Shaping a minibinder against an archaeal Cas2

A phenylalanine sits among leucines on the strands of the target, the CRISPR-associated endonuclease Cas2 from a Candidatus Bathyarchaeota archaeon. All structures and binding effects described here were computed, and none was measured in a laboratory.

Target sequence: MGRESIADKIFEKYKEREKGNRTWLILYDFNEVKPSTRFWDNLKRLQNKSEYSSLLQYSVFMTRDRRVAEAAADLVKYYDGEVLKFRGELIP

Starting binder, 87 residues: SRMARFLPKLYAALIILLEVEVPSNEEIDKLKKELKEKQKEAQEEYKKNPDASYDEGVKKKNEAMKEFAEKIAALGVKVDLEEFIVQ

Predicted structure:
């Protein structure tokens, strides 16, 4: 019974999928609006699900785990951000 | 376009990844600096042309990435170019 965990709920959708071996960049933008501090808490929860994840800069999240990449993109959308996924091409 | 708006963010991130993955020495650091300068110039030129398409926005930036990859390969350092070139 998780008390918080929009991150955990989102990751549940992907946890049984393959991790893959490609580097993903998750690029996001909240359009001049600072996201809730809960966004950052949840992003850190996702980062901690894989040792191959890091926040490269304020609006760019990197991971080599596809499950984490997809979950991070969904997390951004949950907090009303715009997001694109990059793996050699930008993916909506 | 939405994708074009993300281009500066994307290439800044790609350069950070290159700085982590490519070893440092005096010669490679000079090439990294040249790459950063070319990326900045390409972005400045792209911003000056309001009619530029997404494909035109990536053209000079991708050429700079490819040129860098070729130069460090000549020094015996190889990167997976597919991860650093925007399609």
């Amino acid at each position: 019974m998780g008390r918080e965990s929009i991150a955990d709920k989102i990751f549940e959708k992907y946890k049984e999928r393959e991790k893959g071996n490609r580097t993903w960049l998750i690029l996001y933008d909240f359009n001049e609006v600072k996201p809730s501090t809960r966004f950052w808490d949840n992003l850190k929860r996702l980062q901690n699900k894989s040792e191959y994840s890091s926040l490269l800069q304020y609006s760019v999240f990197m991971t080599r785990d596809r499950r984490v990449a997809e979950a991070a993109a969904d997390l951004v959308k949950y907090y009303d951000g715009e997001v694109l996924k990059f793996r050699g091409e930008l993916i909506p | 376009s939405r994708m074009a708006r993300f281009l500066p963010k994307l290439y800044a991130a790609l350069i950070i990844l290159l700085e982590v993955e490519v070893p440092s020495n005096e010669e490679i650091d000079k090439l990294k600096k040249e790459l950063k300068e070319k990326q900045k110039e390409a972005q400045e030129e792209y911003k000056k042309n309001p009619d530029a398409s997404y494909d035109e926005g990536v053209k000079k930036k991708n050429e700079a990435m490819k040129e860098f990859a070729e130069k460090i390969a000549a020094l015996g350092v190889k990167v997976d170019l597919e991860e650093f070139i925007v399609q």

The binder began with its first helix across the target's strands, its L10 touching that phenylalanine, F86. Each candidate carried edits to the running best, initially this design.

Consider F6R/Q87N. In the first helix, F6 lay against target L27, Y28, D29, E82 and L84, while terminal Q87 hydrogen-bonded through its backbone to target G88. Predicted binding worsened greatly, and no reliable pose emerged. A charge probably suited the leucine-lined patch poorly, though Q87N may have contributed.

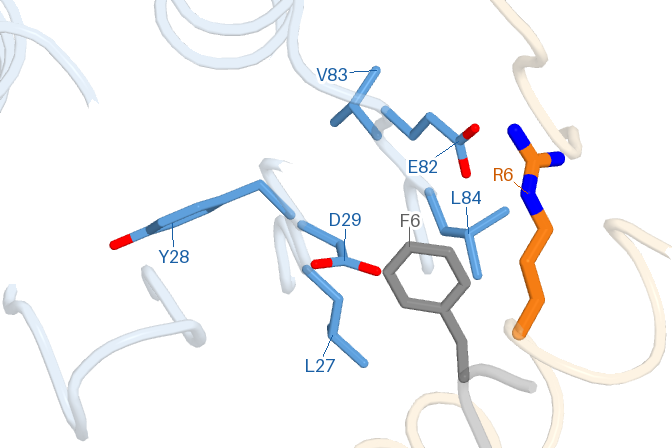
F6R near target L27, Y28 and L84, with the old side chain gray, the new one orange and target residues blue. Dashes in these pictures mark polar contacts in a single prediction; a bond that most other predictions lack is treated as absent in the text.

A12S/L17V altered the same helix, where A12 grazed target Q57 and L17 rested on target L25 and L56. Computed affinity weakened sharply, leaving the pose uncertain. Valine, shorter and less suited to helices, may have failed to reach those leucines.

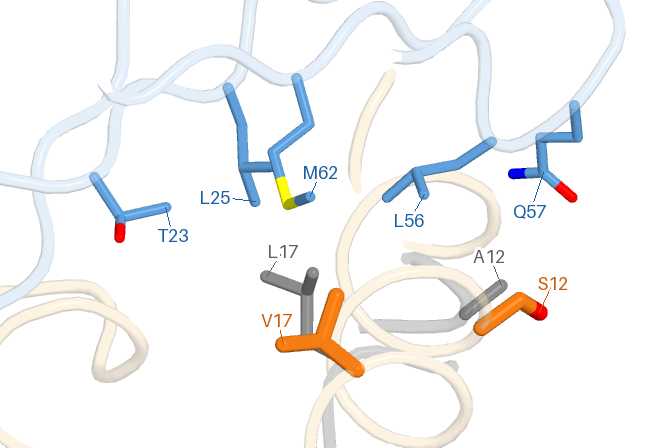
L17V and A12S near target L25, L56 and Q57.

K33E/E82L changed a second-helix lysine without lasting target contact and a strand glutamate paired with target R22. Versus the running best, this was the weaker predicted binder. L82 only brushed target E89 and I91, and the pose shifted, costing K9 its hydrogen bond to target Y28. Losing the salt bridge was a plausible cause.

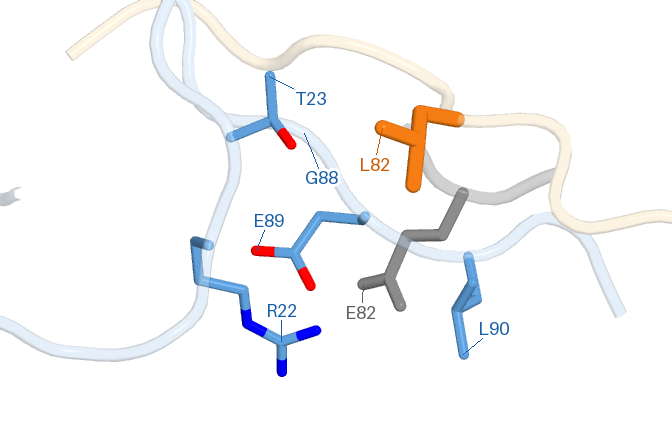
E82L near target R22 and E89.

F6N/K9W replaced both the F6 ring and its helical neighbor K9, which hydrogen-bonded to target S59 and the Y28 backbone. Incorporating them was predicted to reduce affinity severely, with no dependable pose. The pair apparently put a polar group on a greasy patch and a bulky ring at a polar one.

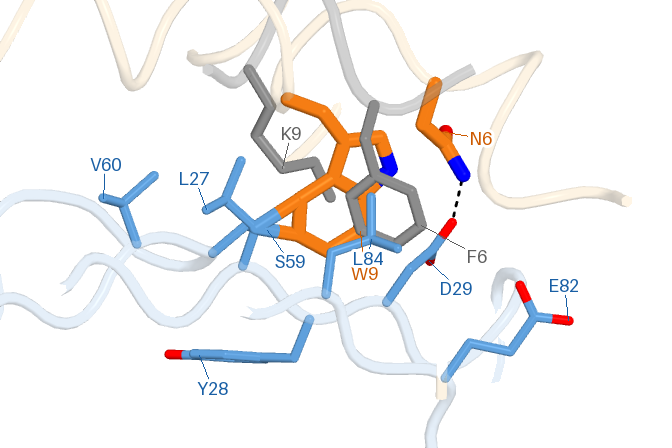
K9W and F6N near target L27, Y28, S59 and L84.

K9E/L14R reversed that lysine's charge and replaced a helix leucine resting on target L25. The result was likely a far poorer binder, and could not be placed confidently. Glutamate near target D29 and arginine against a leucine were both plausible liabilities.

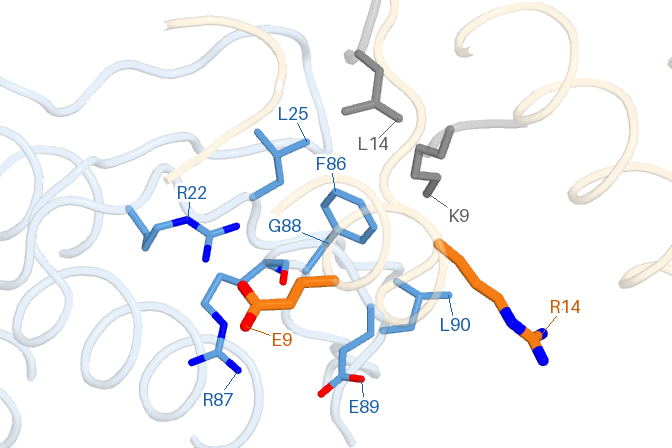
K9E and L14R, overlaid on the earlier pose, with target L25 and F86.

Y54F/I85V changed a third-helix tyrosine touching target L90 and a strand isoleucine grazing target F86 and G88. With these edits, the target was expected to find the binder a tighter partner, and both were carried forward. F54 made no lasting contact, but the pose shifted and V85 formed a backbone hydrogen bond to target K85. The binder's strand now ran along target K85 to I91. Better strand pairing may explain the gain, which neither edit could claim alone.

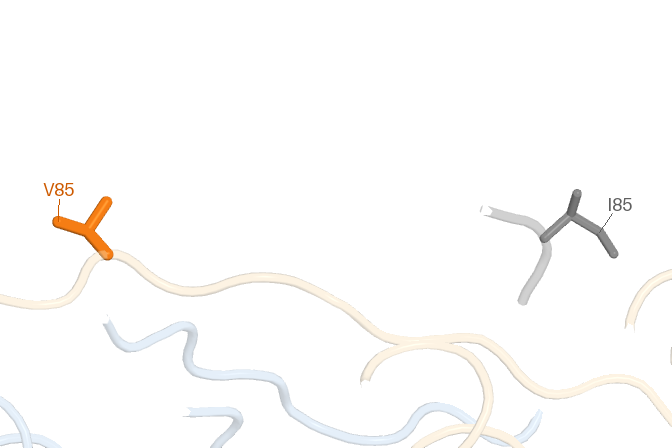
I85V, with the old binder overlaid on the new pose and no target residue near enough to draw.

Consider next D80K/V86Y. Strand residue D80 paired backbones with target E89, and loop residue V86 nestled against target K77, V83 and K85. Modelled binding worsened. K80 kept the pairing and touched target I91, but Y86 retained only K85, suggesting that the ring fitted less well than valine.

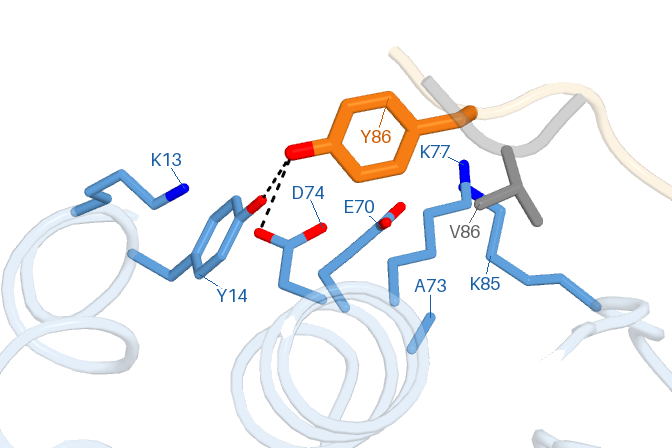
V86Y near target K77 and K85.

F6L/F84Y involved the ring lying on target L27 and L84 and a strand phenylalanine lying against target W24, K85 and R87. Predicted affinity fell steeply, and no trustworthy pose remained. Leucine may have covered too little surface, or the added hydroxyl may have been poorly accommodated.

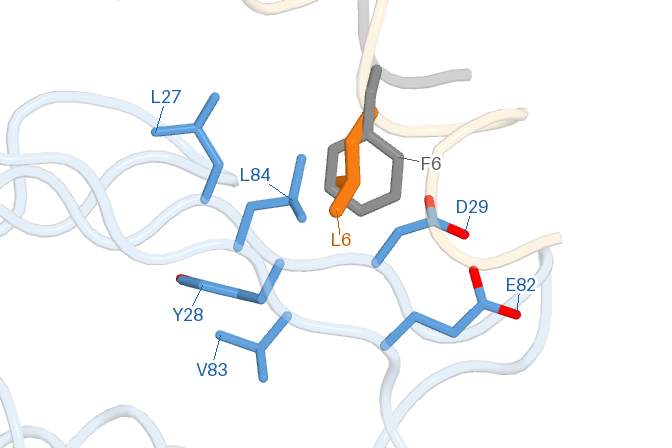
F6L near target L27, Y28 and L84.

K9A/A13R changed K9, now salt-bridged to target D29, and a helix alanine set against target L25 and L27. Against the running best, this was probably a much weaker binder, its placement unresolved. Alanine could not preserve the salt bridge, and arginine likely crowded the leucines.

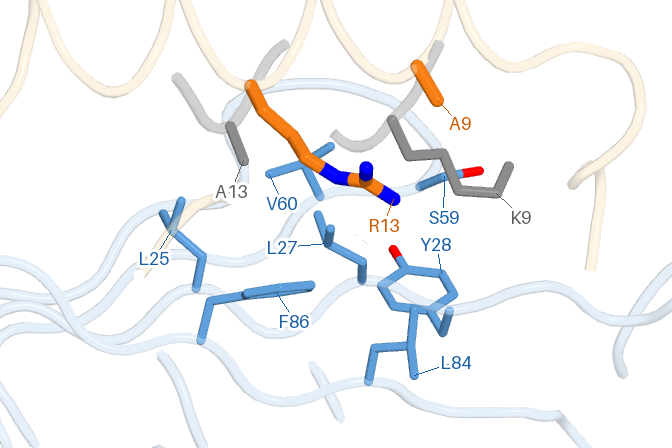
K9A and A13R near target L25, L27 and S59.

R5E/F84V replaced a helix arginine paired with target D29 and E82, along with the ring against target W24. Incorporating them cut computed affinity drastically and left no credible pose. Charge repulsion and lost aromatic packing were both reasonable explanations.

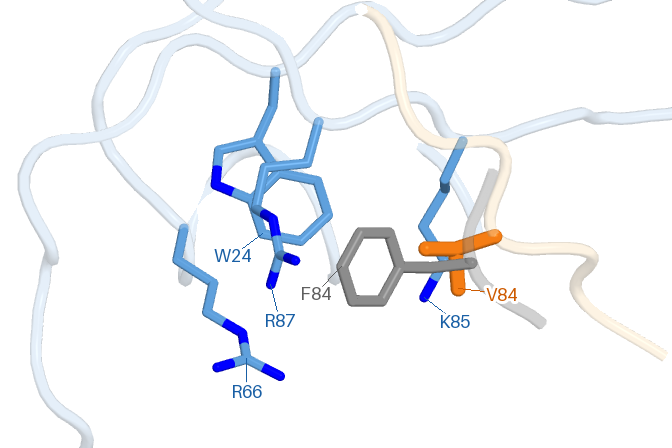
F84V near target W24, K85 and R87.

K78V/F84Y changed a strand lysine whose backbone paired with target I91, and again the ring beside target W24. This was likely a much poorer binder, without a settled pose. The recurrence cast suspicion on F84Y, although it was never tested alone.

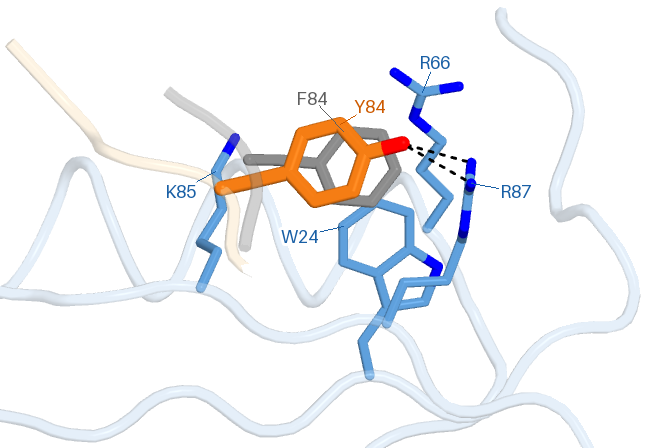
F84Y near target W24, K85 and R87.

R5H/V79H replaced the arginine bridging target D29 and E82 and a strand valine touching target L90. The target was predicted to find this a far looser partner, and the pose was indeterminate. Histidine, mostly uncharged yet polar, may have served neither the acids nor the leucine.

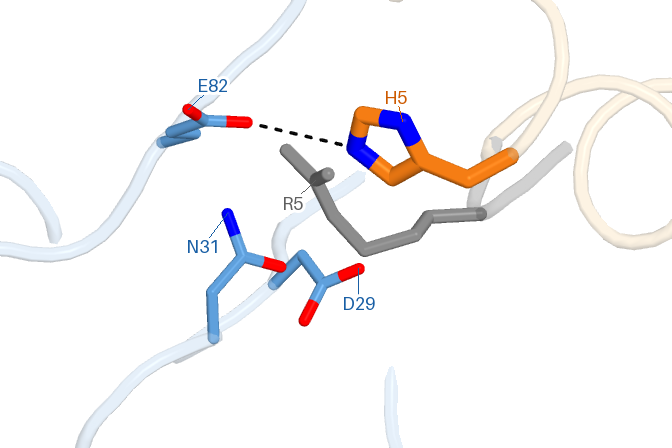
R5H near target D29, N31 and E82.

Now consider D80N/L81N, on the strand where D80 paired with target E89 and L81 met target F86. Computed binding worsened greatly, with no convincing arrangement. An amide probably made a poor substitute for leucine against that ring.

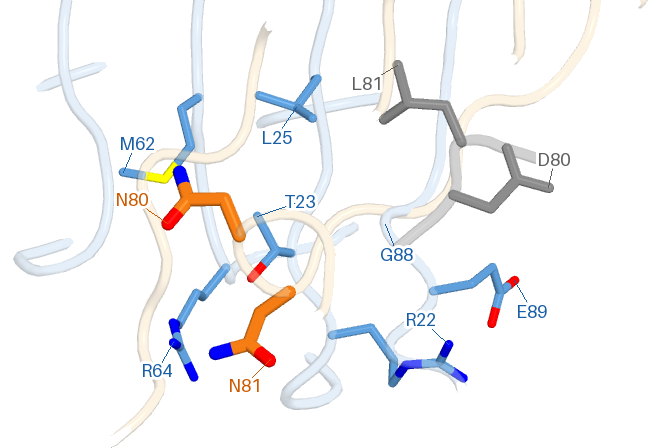
L81N and D80N, overlaid on the earlier pose, near target R22, L25 and E89.

K61L/E83F changed a third-helix lysine lacking steady target contact and a strand glutamate lying against target F86. Predicted affinity improved greatly, and this became the running best. F83 packed against target L84 and F86, while L61 just reached L84. Binder V20 and V77 also gained contacts with target M62 and I91, respectively. Exchanging charges for hydrophobic groups likely suited this greasy surface, though the edits were not separated.

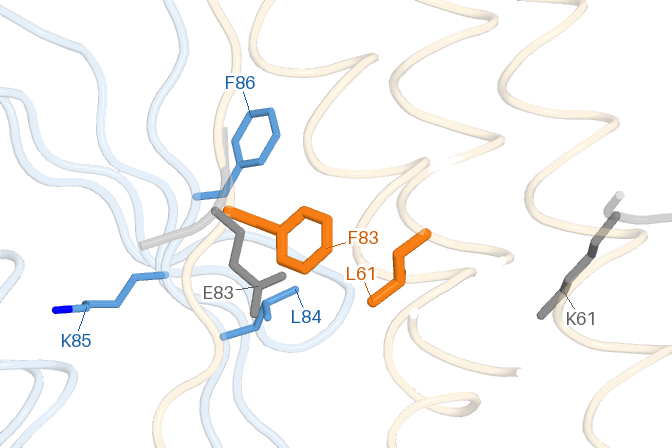
E83F and K61L near target L84, K85 and F86.

D80N/E82D altered strand acids now salt-bridged to target R22 and R87, respectively. Versus the running best, it was probably the weaker binder. Backbone pairing persisted and D82 still engaged R87, but neutral N80 lost the R22 bridge, the likeliest cause.

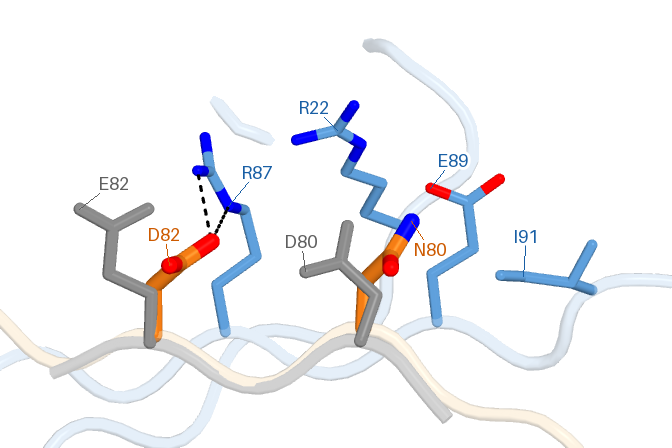
D80N and E82D near target R22, R87, E89 and I91.

V20R/E82D combined the same shortening of R87's partner with replacement of a helix valine touching target M62. Incorporating them was expected to reduce affinity substantially. Both positions kept their partners, yet binder A12, A13 and L17 lost contacts with target Y58, L25 and T23, respectively. The long arginine may have unseated the helix.

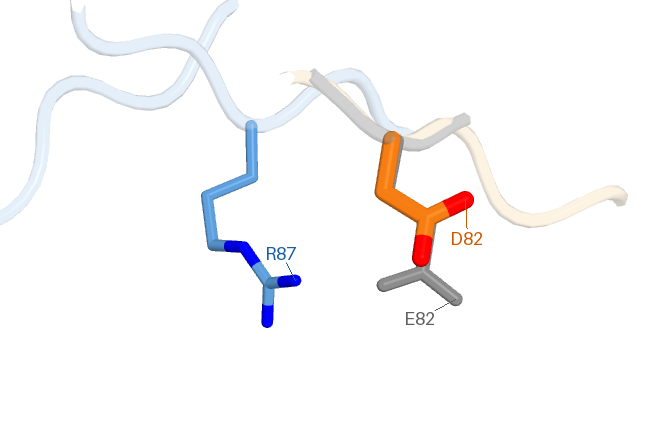
E82D beside target R87.

K33E/E82D joined an edit away from the interface with one at the acid facing target R87. The result was likely on par with the running best, which was retained. E33 stayed clear of the target, and D82 kept its salt bridge and backbone pairing. This suggested that D80N and V20R had driven the two preceding losses.

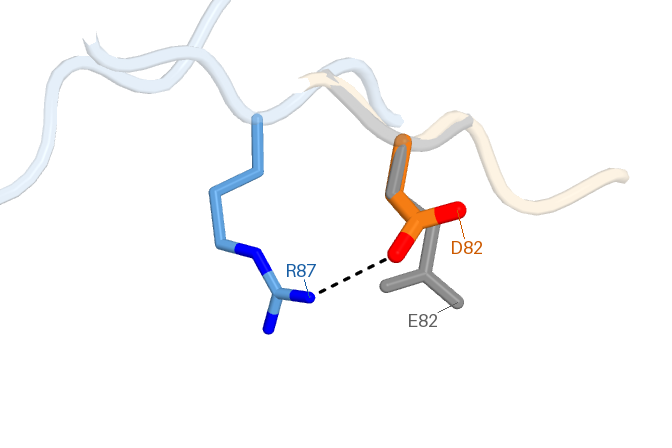
E82D next to target R87.

R5N/K78D changed the helix arginine, now bridging target D29 and E32, and the strand lysine paired with target I91. The target was predicted to find this an essentially unchanged partner, so it was not adopted. N5 hydrogen-bonded to D29, and D78 preserved the backbone pairing. Neither positive charge appeared essential.

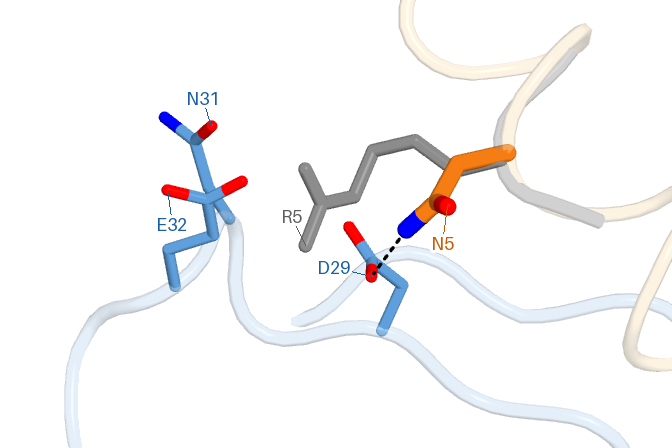
R5N near target D29, N31 and E32.

The best design overall carried Y54F/K61L/E83F/I85V. It was predicted to bind far better than the start, with a confidently modelled interface.

Final binder: SRMARFLPKLYAALIILLEVEVPSNEEIDKLKKELKEKQKEAQEEYKKNPDASFDEGVKKLNEAMKEFAEKIAALGVKVDLEFFVVQ

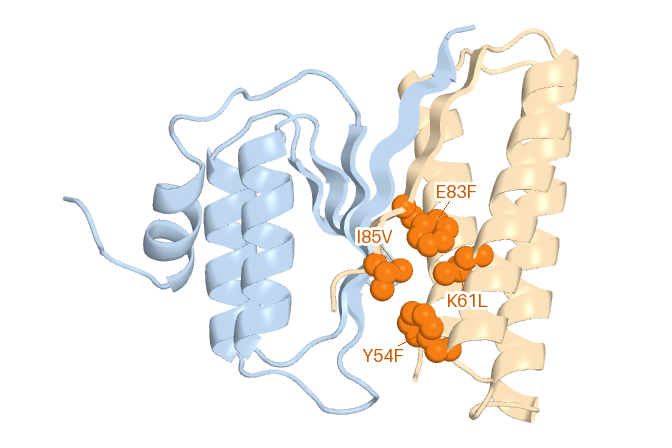
The final complex, with the target pale blue, the binder pale orange and the changed side chains as orange spheres.

The predictions favored a binder that laid a helix across this target's sheet and paired a strand with target K85 to I91. On the helix, they favored aromatic F6 over target L27 and L84, K9 beside target D29, small A13 against target L25, and hydrophobic L14, L17 and V20 toward target F86, L90 and M62. On the strand, they favored nonpolar V79, L81 and F83 against target L90, F86 and L84, phenylalanine at 84 beside target W24, and compact V86 just beyond. Acids at binder positions 80 and 82 complemented target R22 and R87, with either length tolerated at 82, while positions 5, 33 and 78 allowed some latitude.

Because edits came in pairs, these preferences remained inferences. The predictions argued chiefly against putting charged or polar groups on the hydrophobic patches, enlarging the small helix contacts, and removing the charges at binder positions 9 and 80.